A nanobody against an S24 family peptidase

Our target is an S24 family peptidase from Lactobacillales, possibly just one domain of it: MIPYQVEEEQSLSAGRGEAYTDEVGKDVVYWDKDIKHDRAIVIRGNSMEPDYHYGQIALIKYQGCVDINGDVYAVDDIDRGLAYIKSVYVEDDYIRLVSLNDDIDFEGNRLFPDILLPRDENTRIIGKVVEAFTPIEKNF

Our starting binder is a nanobody of 113 residues: DVQLVESGGGLVQPGGSLRLSCAASESSFIKYAMAWYRQGPGEQRELVAVILRKDRTIYADSVKGRFTISRDNAKNMVYLLMSNLRPEDTAVYYCNRRGVEPWGQGTQVTVSS

Predicted starting complex, target first:
Amino acid sequence: MIPYQVEEEQSLSAGRGEAYTDEVGKDVVYWDKDIKHDRAIVIRGNSMEPDYHYGQIALIKYQGCVDINGDVYAVDDIDRGLAYIKSVYVEDDYIRLVSLNDDIDFEGNRLFPDILLPRDENTRIIGKVVEAFTPIEKNF
Amino acid sequence: DVQLVESGGGLVQPGGSLRLSCAASESSFIKYAMAWYRQGPGEQRELVAVILRKDRTIYADSVKGRFTISRDNAKNMVYLLMSNLRPEDTAVYYCNRRGVEPWGQGTQVTVSS
Repeated sequence: MIPYQVEEEQSLSAGRGEAYTDEVGKDVVYWDKDIKHDRAIVIRGNSMEPDYHYGQIALIKYQGCVDINGDVYAVDDIDRGLAYIKSVYVEDDYIRLVSLNDDIDFEGNRLFPDILLPRDENTRIIGKVVEAFTPIEKNF
Repeated sequence: DVQLVESGGGLVQPGGSLRLSCAASESSFIKYAMAWYRQGPGEQRELVAVILRKDRTIYADSVKGRFTISRDNAKNMVYLLMSNLRPEDTAVYYCNRRGVEPWGQGTQVTVSS
């Protein structure tokens, strides 16, 4: 079994000036595969269902650009101090973050609408999601 | 574990149409977003179209209005209807779950006068 040091998604953002300490957000989980990565992030939402489930671990390899539109990246919204894991499209004026879960509510609105971020220094591509897995042992 | 086999490519004149098919081997197919990609000679692989789990579709700007992605979950099939084809659409076309390895062999589309 291979140990993975995992973090909360918020630890990816450089914004807001708050200290996201590695000690607060880090745990150790296990998987039986050894995958090269730079960050391991706990998924805490349903916006990327069914490809990614709540409680799964997303492995991120640092990469400063979107090389294939539609692939899944970690993105830093520096102005808001938030980070996202989404399907990413680089457009002329914006970077579009698309949730893979396209469910709608009873009024016909998307549950997880697109997020448009400016195409400037306030939007940072952190890296590509190269793997996701369900940990074998969580509460180490 | 999903096996995906692309078919329907061929040689076609500019302005012509083709319909590509992607056969999936497993029923878990209906749970995932599916996409068509293409790779031209000497080029990087690029997204052409995606269909999300429910019904949302997203297209590359270069193909909007000309291509239509669809699927038939009962048959485990994904389709790409290509209309008004241009020489720059010449590529090997791949179907995949959003770029997950391994890739299939693809199906060649050649648009030439």

I number both chains sequentially, without an antibody numbering scheme. The site is a mix of strands and loops. The target's loops present the acidic D51, D102, D103 and D114, with P50, L100 and R110 nearby, and its strands present Y89 and V98. The nanobody meets this surface with CDR2, one residue each from CDR1 and CDR3, and part of its framework.

All the structures and binding effects you will hear about are computed, and none is measured. Each candidate makes one replacement in the parent sequence, meaning the best design up to that point, and is compared with it.

We begin in CDR3 with G99N, which is predicted to match the parent sequence. The glycine only grazes the target's D71, and asparagine forms a hydrogen bond to it. Meanwhile the binder's D55 loses its salt bridge to the target's R110, so gains and losses may cancel. We keep the glycine.

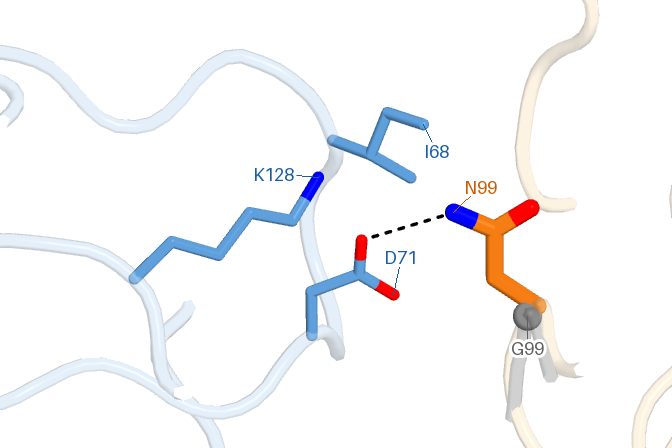
G99N beside the target's I68, D71 and K128, with the old side chain gray, the new one orange and target residues blue. Here and below, any dashes link polar atoms that lie close in one sampled model; some don't hold up in repeat predictions, and the text doesn't count them.

Once R98F is made next door, the predicted interaction with the target is severely undermined. The arginine forms a salt bridge with the target's D51 and rests against V72 and L100. Phenylalanine offers a greasy ring but no charge, and the variant finds no reliable placement on the target.

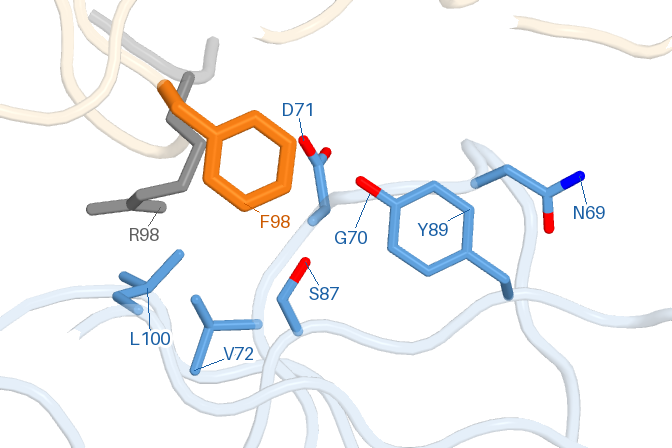
R98F laid onto the parent's pose, near the target's D71, V72, Y89 and L100.

Now R98Q: a much worse binder, by prediction. Glutamine is polar and flexible, yet again no trustworthy pose emerges. Both replacements remove the positive charge facing the target's D51, so I infer that this charge helps anchor the complex. R98 stays.

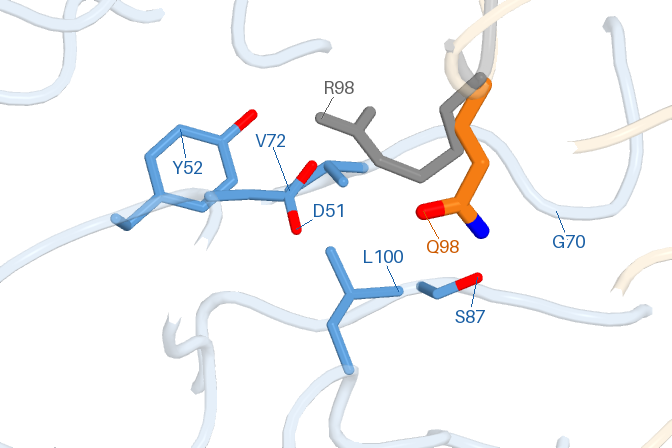
R98Q laid onto the parent's pose, near the target's D51, Y52, V72 and L100.

The way I read the prediction, R56L in CDR2 is a loss for binding. Leucine preserves the backbone hydrogen bond to the target's D102 and lies against D102 and R110. It cannot reproduce arginine's salt bridge with the target's D114, and that is the likely cost.

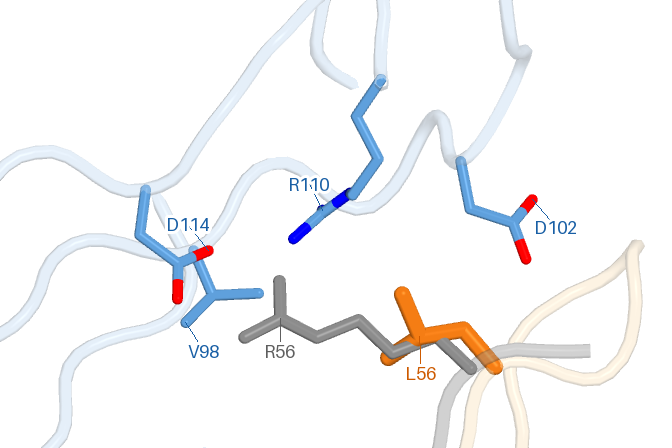
R56L among the target's V98, D102, R110 and D114.

The R56I variant's modelled grip on the target is far looser than the parent's, with no dependable pose. Isoleucine cannot pair with the target's D114 either. Its branching close to the backbone might explain why it fares worse than leucine, but we have no contacts to check. R56 stays too.

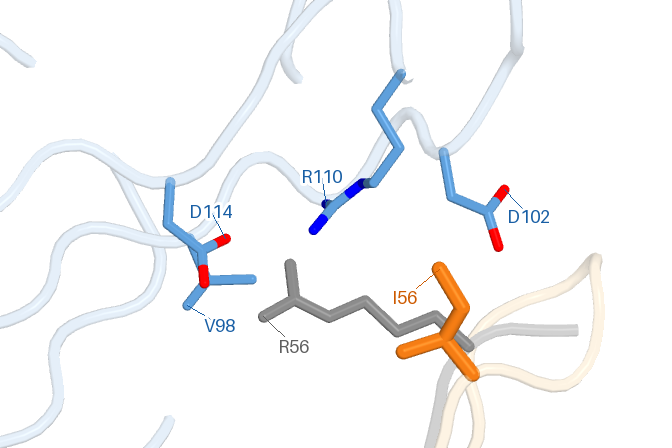
R56I with the target's V98, D102, R110 and D114.

Against the parent sequence, K54E is predicted to underperform by a wide margin. The CDR2 lysine lies on the target's D102 and I104, and its backbone hydrogen-bonds to D102. Glutamate keeps that bond but brings a negative charge close to the target's D103, while the binder's D55 loses its bonds to D102 and R110. Repulsion probably unsettles the loop.

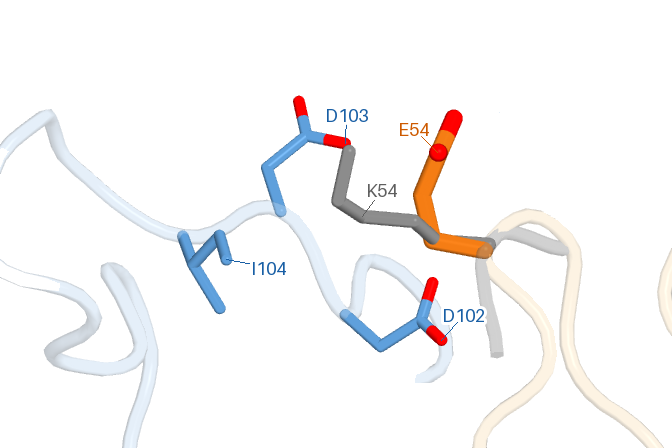
K54E beside the target's D102, D103 and I104.

Once V50K is made, the predicted interaction is strengthened. This valine, at the start of CDR2, hardly reaches the target's Y89. Lysine is longer and ends in a hydrogen-bond donor, and it bonds to the backbone of the target's G70. In CDR1, the backbone of A33 also gains a bond to the target's D51. A loosely used position seems to have acquired a polar anchor, and this candidate becomes the parent sequence.

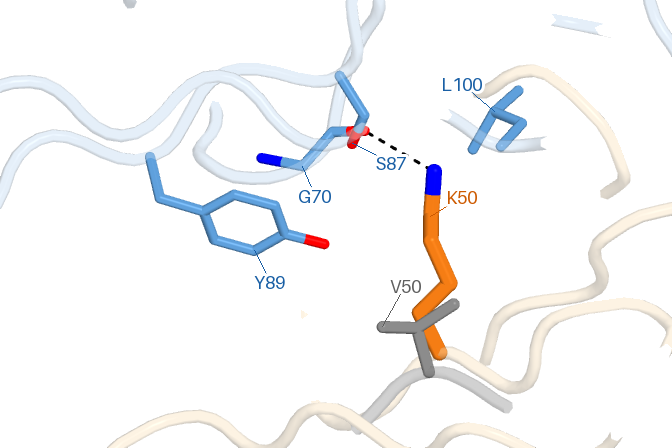
V50K among the target's G70, S87, Y89 and L100.

Next, R53T in CDR2: a better binder, as modelled. The arginine touches the target's P50 and forms a salt bridge with D103. Threonine gives up that bridge, keeps P50, and makes hydrogen bonds to the backbone of the target's L100 and to D102, both backbone and side chain. My inference is that a short side chain with a hydroxyl fits this loop more closely than a long charged one. The parent sequence now carries both V50K and R53T.

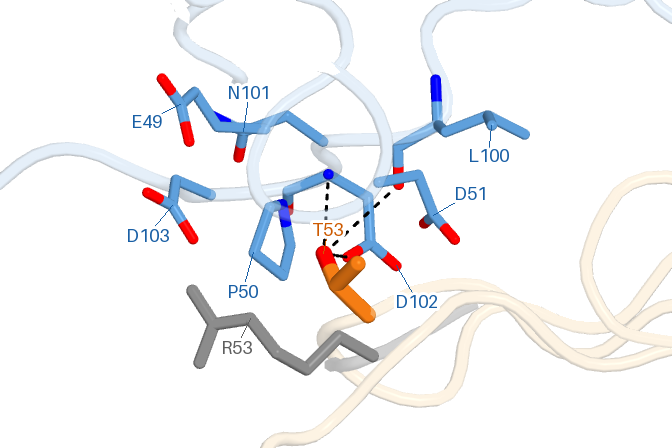
R53T with the target's P50, L100, N101, D102 and D103.

As I see the prediction, I58Y in CDR2 is a heavy loss for binding. Isoleucine sits against the target's Y89 and V98. Tyrosine keeps both contacts and even adds a hydrogen bond to D114, so the contacts do not explain the result. The ring may simply be too bulky here.

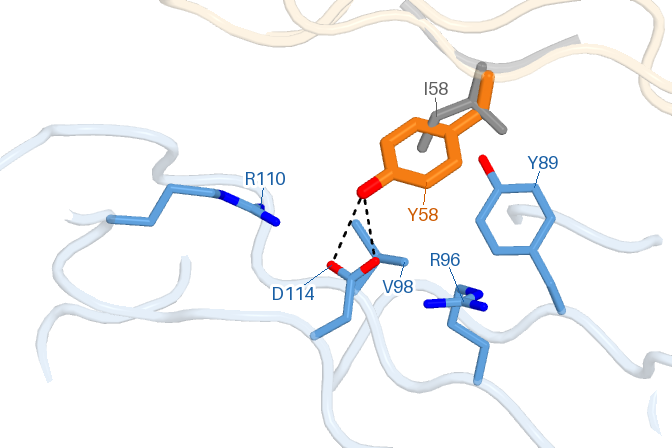
I58Y among the target's Y89, V98, R110 and D114.

The K50L variant's computed grip is much looser than before. Leucine cannot donate lysine's hydrogen bond to the target's G70 and, like the original valine, only brushes Y89. The binder's A33 also loses the target's D51 and L100, and its framework Y37 loses I68. With both hydrophobic residues trailing lysine, the long reach and polar tip look important. We keep K50.

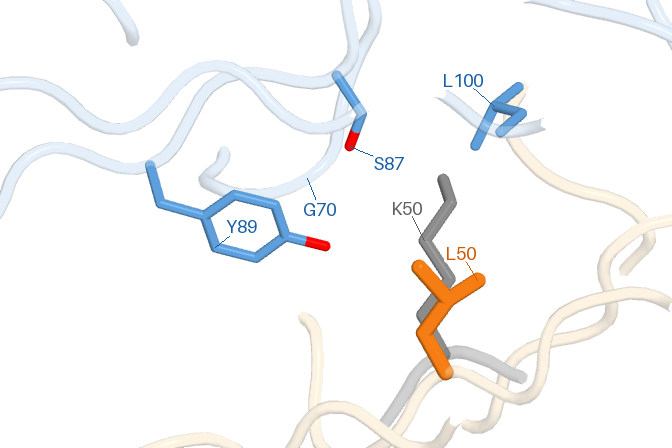
K50L among the target's G70, S87, Y89 and L100.

Returning to G99N, we find it predicted to fall far short of the current parent sequence. Glycine lightly touches the target's D71 and K128, and asparagine again hydrogen-bonds to D71. This time, though, the binder's A33 loses the target's D51 and L100, and its Y37 loses I68. The same replacement was neutral earlier, so perhaps the revised interface has less room for a side chain here.

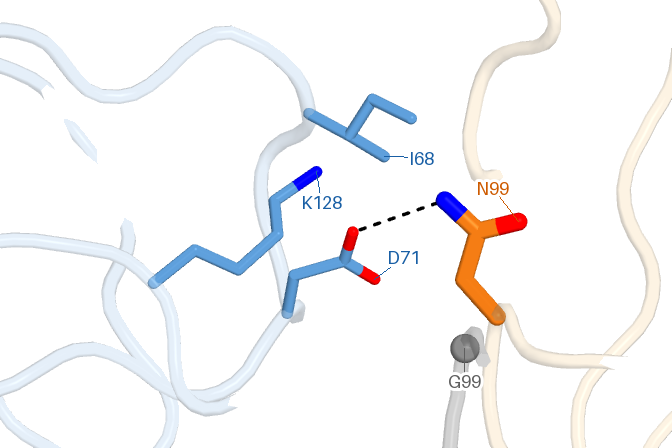
G99N in the updated parent, beside the target's I68, D71 and K128.

With K31Y in CDR1, the predicted interaction is preserved at about the parent's level. Lysine just skims the target's P50, and tyrosine makes no lasting contact. The pose does shift: the binder's Y32 leaves the target's P50 and D51, while its K50 gains a salt bridge with D51. The exchange brings no clear advantage, and K31 stays.

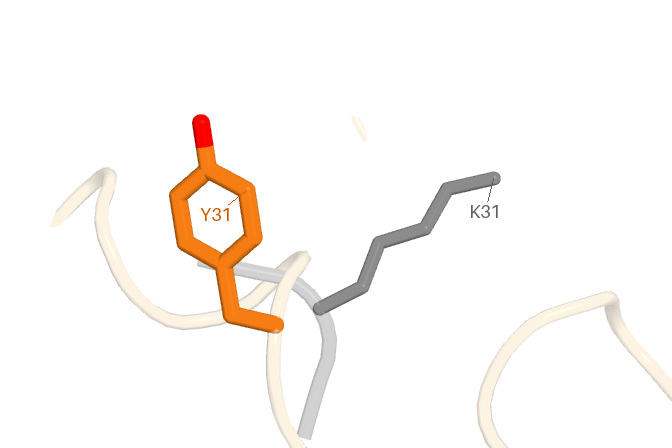
K31Y with the old binder laid onto the new pose, and no target residue close enough to draw.

Now R98Q on the current parent: a worse binder, by prediction. Here the arginine hydrogen-bonds to the backbone of the target's D51 and lies against Y52. Glutamine bonds to D51 and touches V72 and L100, but the binder's T53 loses some of its bonds to the target's L100 and D102. The loss is milder than before, possibly because the CDR2 replacements now help hold the pose. Arginine is still preferred.

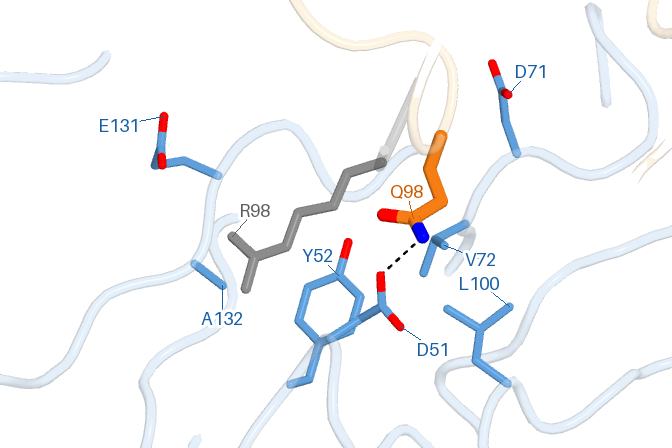
R98Q among the target's D51, Y52, V72 and L100.

To my eye, L52E in CDR2 is a major predicted loss for binding. Leucine nestles against the target's L100 and D102, whereas the glutamate variant has no credible pose. Removing a hydrophobic contact and placing an acid beside D102 could both contribute.

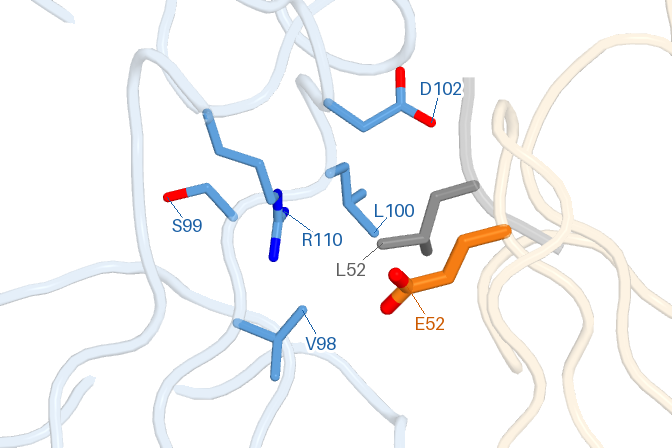
L52E with the target's V98, L100, D102 and R110.

The Y32F variant's modelled grip is no tighter or looser than before. Either ring in CDR1 rests on the target's P50 and D51, which suggests that the ring does the work and the hydroxyl is dispensable. The parent keeps its tyrosine.

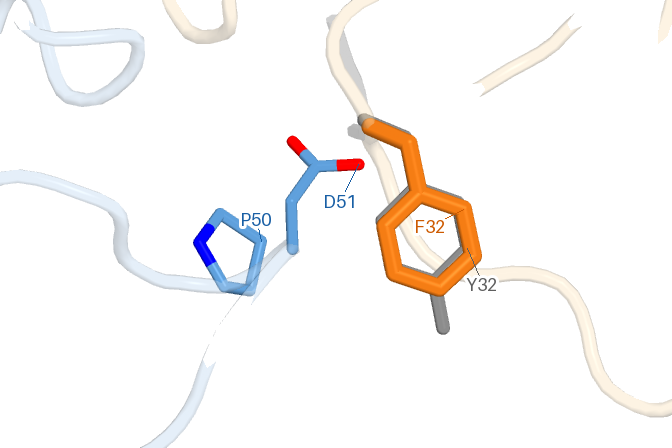
Y32F beside the target's P50 and D51.

Set against the parent sequence, K54A is predicted to do about as well. In this parent the lysine forms a salt bridge with the target's D103. Alanine loses it but retains the packing and the backbone hydrogen bond at D102. Apparently that salt bridge adds little.

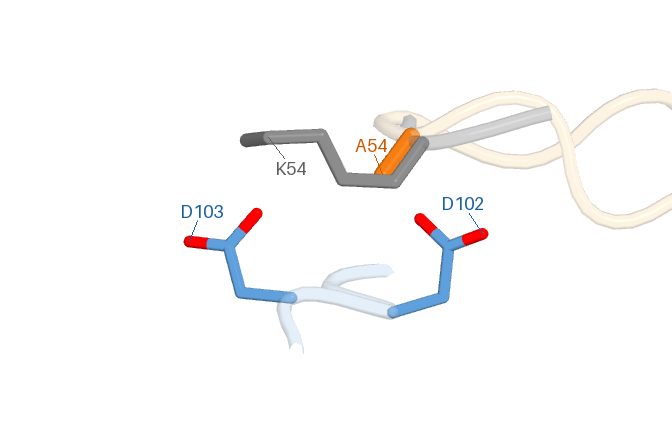
K54A beside the target's D102 and D103.

Once K54H is made, the computed interaction is likewise about unchanged. Histidine keeps the backbone bond and the contact with the target's D102 and D103, and trades the salt bridge for another hydrogen bond to D102. Neither alanine nor histidine is carried forward.

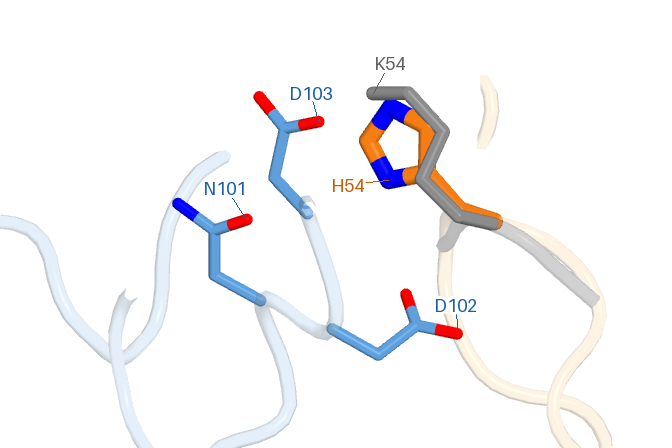
K54H beside the target's N101, D102 and D103.

Then K54D: a far worse binder in the prediction, with no convincing pose. Position 54 thus accepts lysine, alanine and histidine, but neither acid. I infer that it needs no positive charge, yet cannot tolerate a negative one so near the target's D102 and D103.

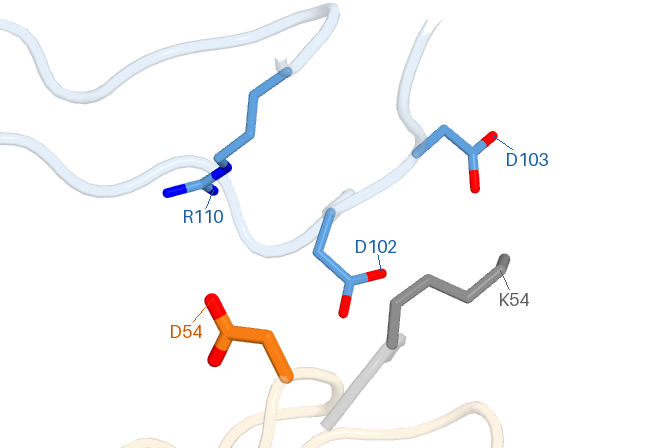
K54D with the target's D102, D103 and R110.

The best design overall carries V50K and R53T. It is predicted to bind far better than the starting nanobody, and its interface is modelled with confidence.

Here is its sequence: DVQLVESGGGLVQPGGSLRLSCAASESSFIKYAMAWYRQGPGEQRELVAKILTKDRTIYADSVKGRFTISRDNAKNMVYLLMSNLRPEDTAVYYCNRRGVEPWGQGTQVTVSS

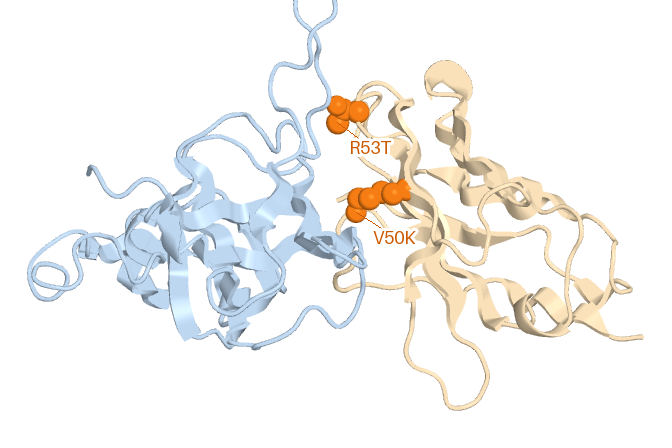
The whole final complex, with the target pale blue, the binder pale orange and the side chains that differ from the start as orange spheres.

So what does this target want from a binder? The predictions favor a CDR2 that hydrogen-bonds to the target's backbone, with a long lysine at binder position 50 reaching G70 and a small threonine at 53 fitted against L100 and D102. They favor arginine at 56 for the target's D114, and at 98 for the region around D51. Between these polar anchors they favor leucine at 52 against the target's L100, isoleucine at 58 against Y89 and V98, and an aromatic ring at 32 over P50. Positions 31 and 54 allow some freedom.

They argue against acids at binder positions 52 and 54, hydrophobic side chains at 50, 56 and 98, tyrosine at 58 and, in the improved design, asparagine at 99. And they caution against judging a replacement by one new hydrogen bond, because what it disturbs elsewhere may matter more.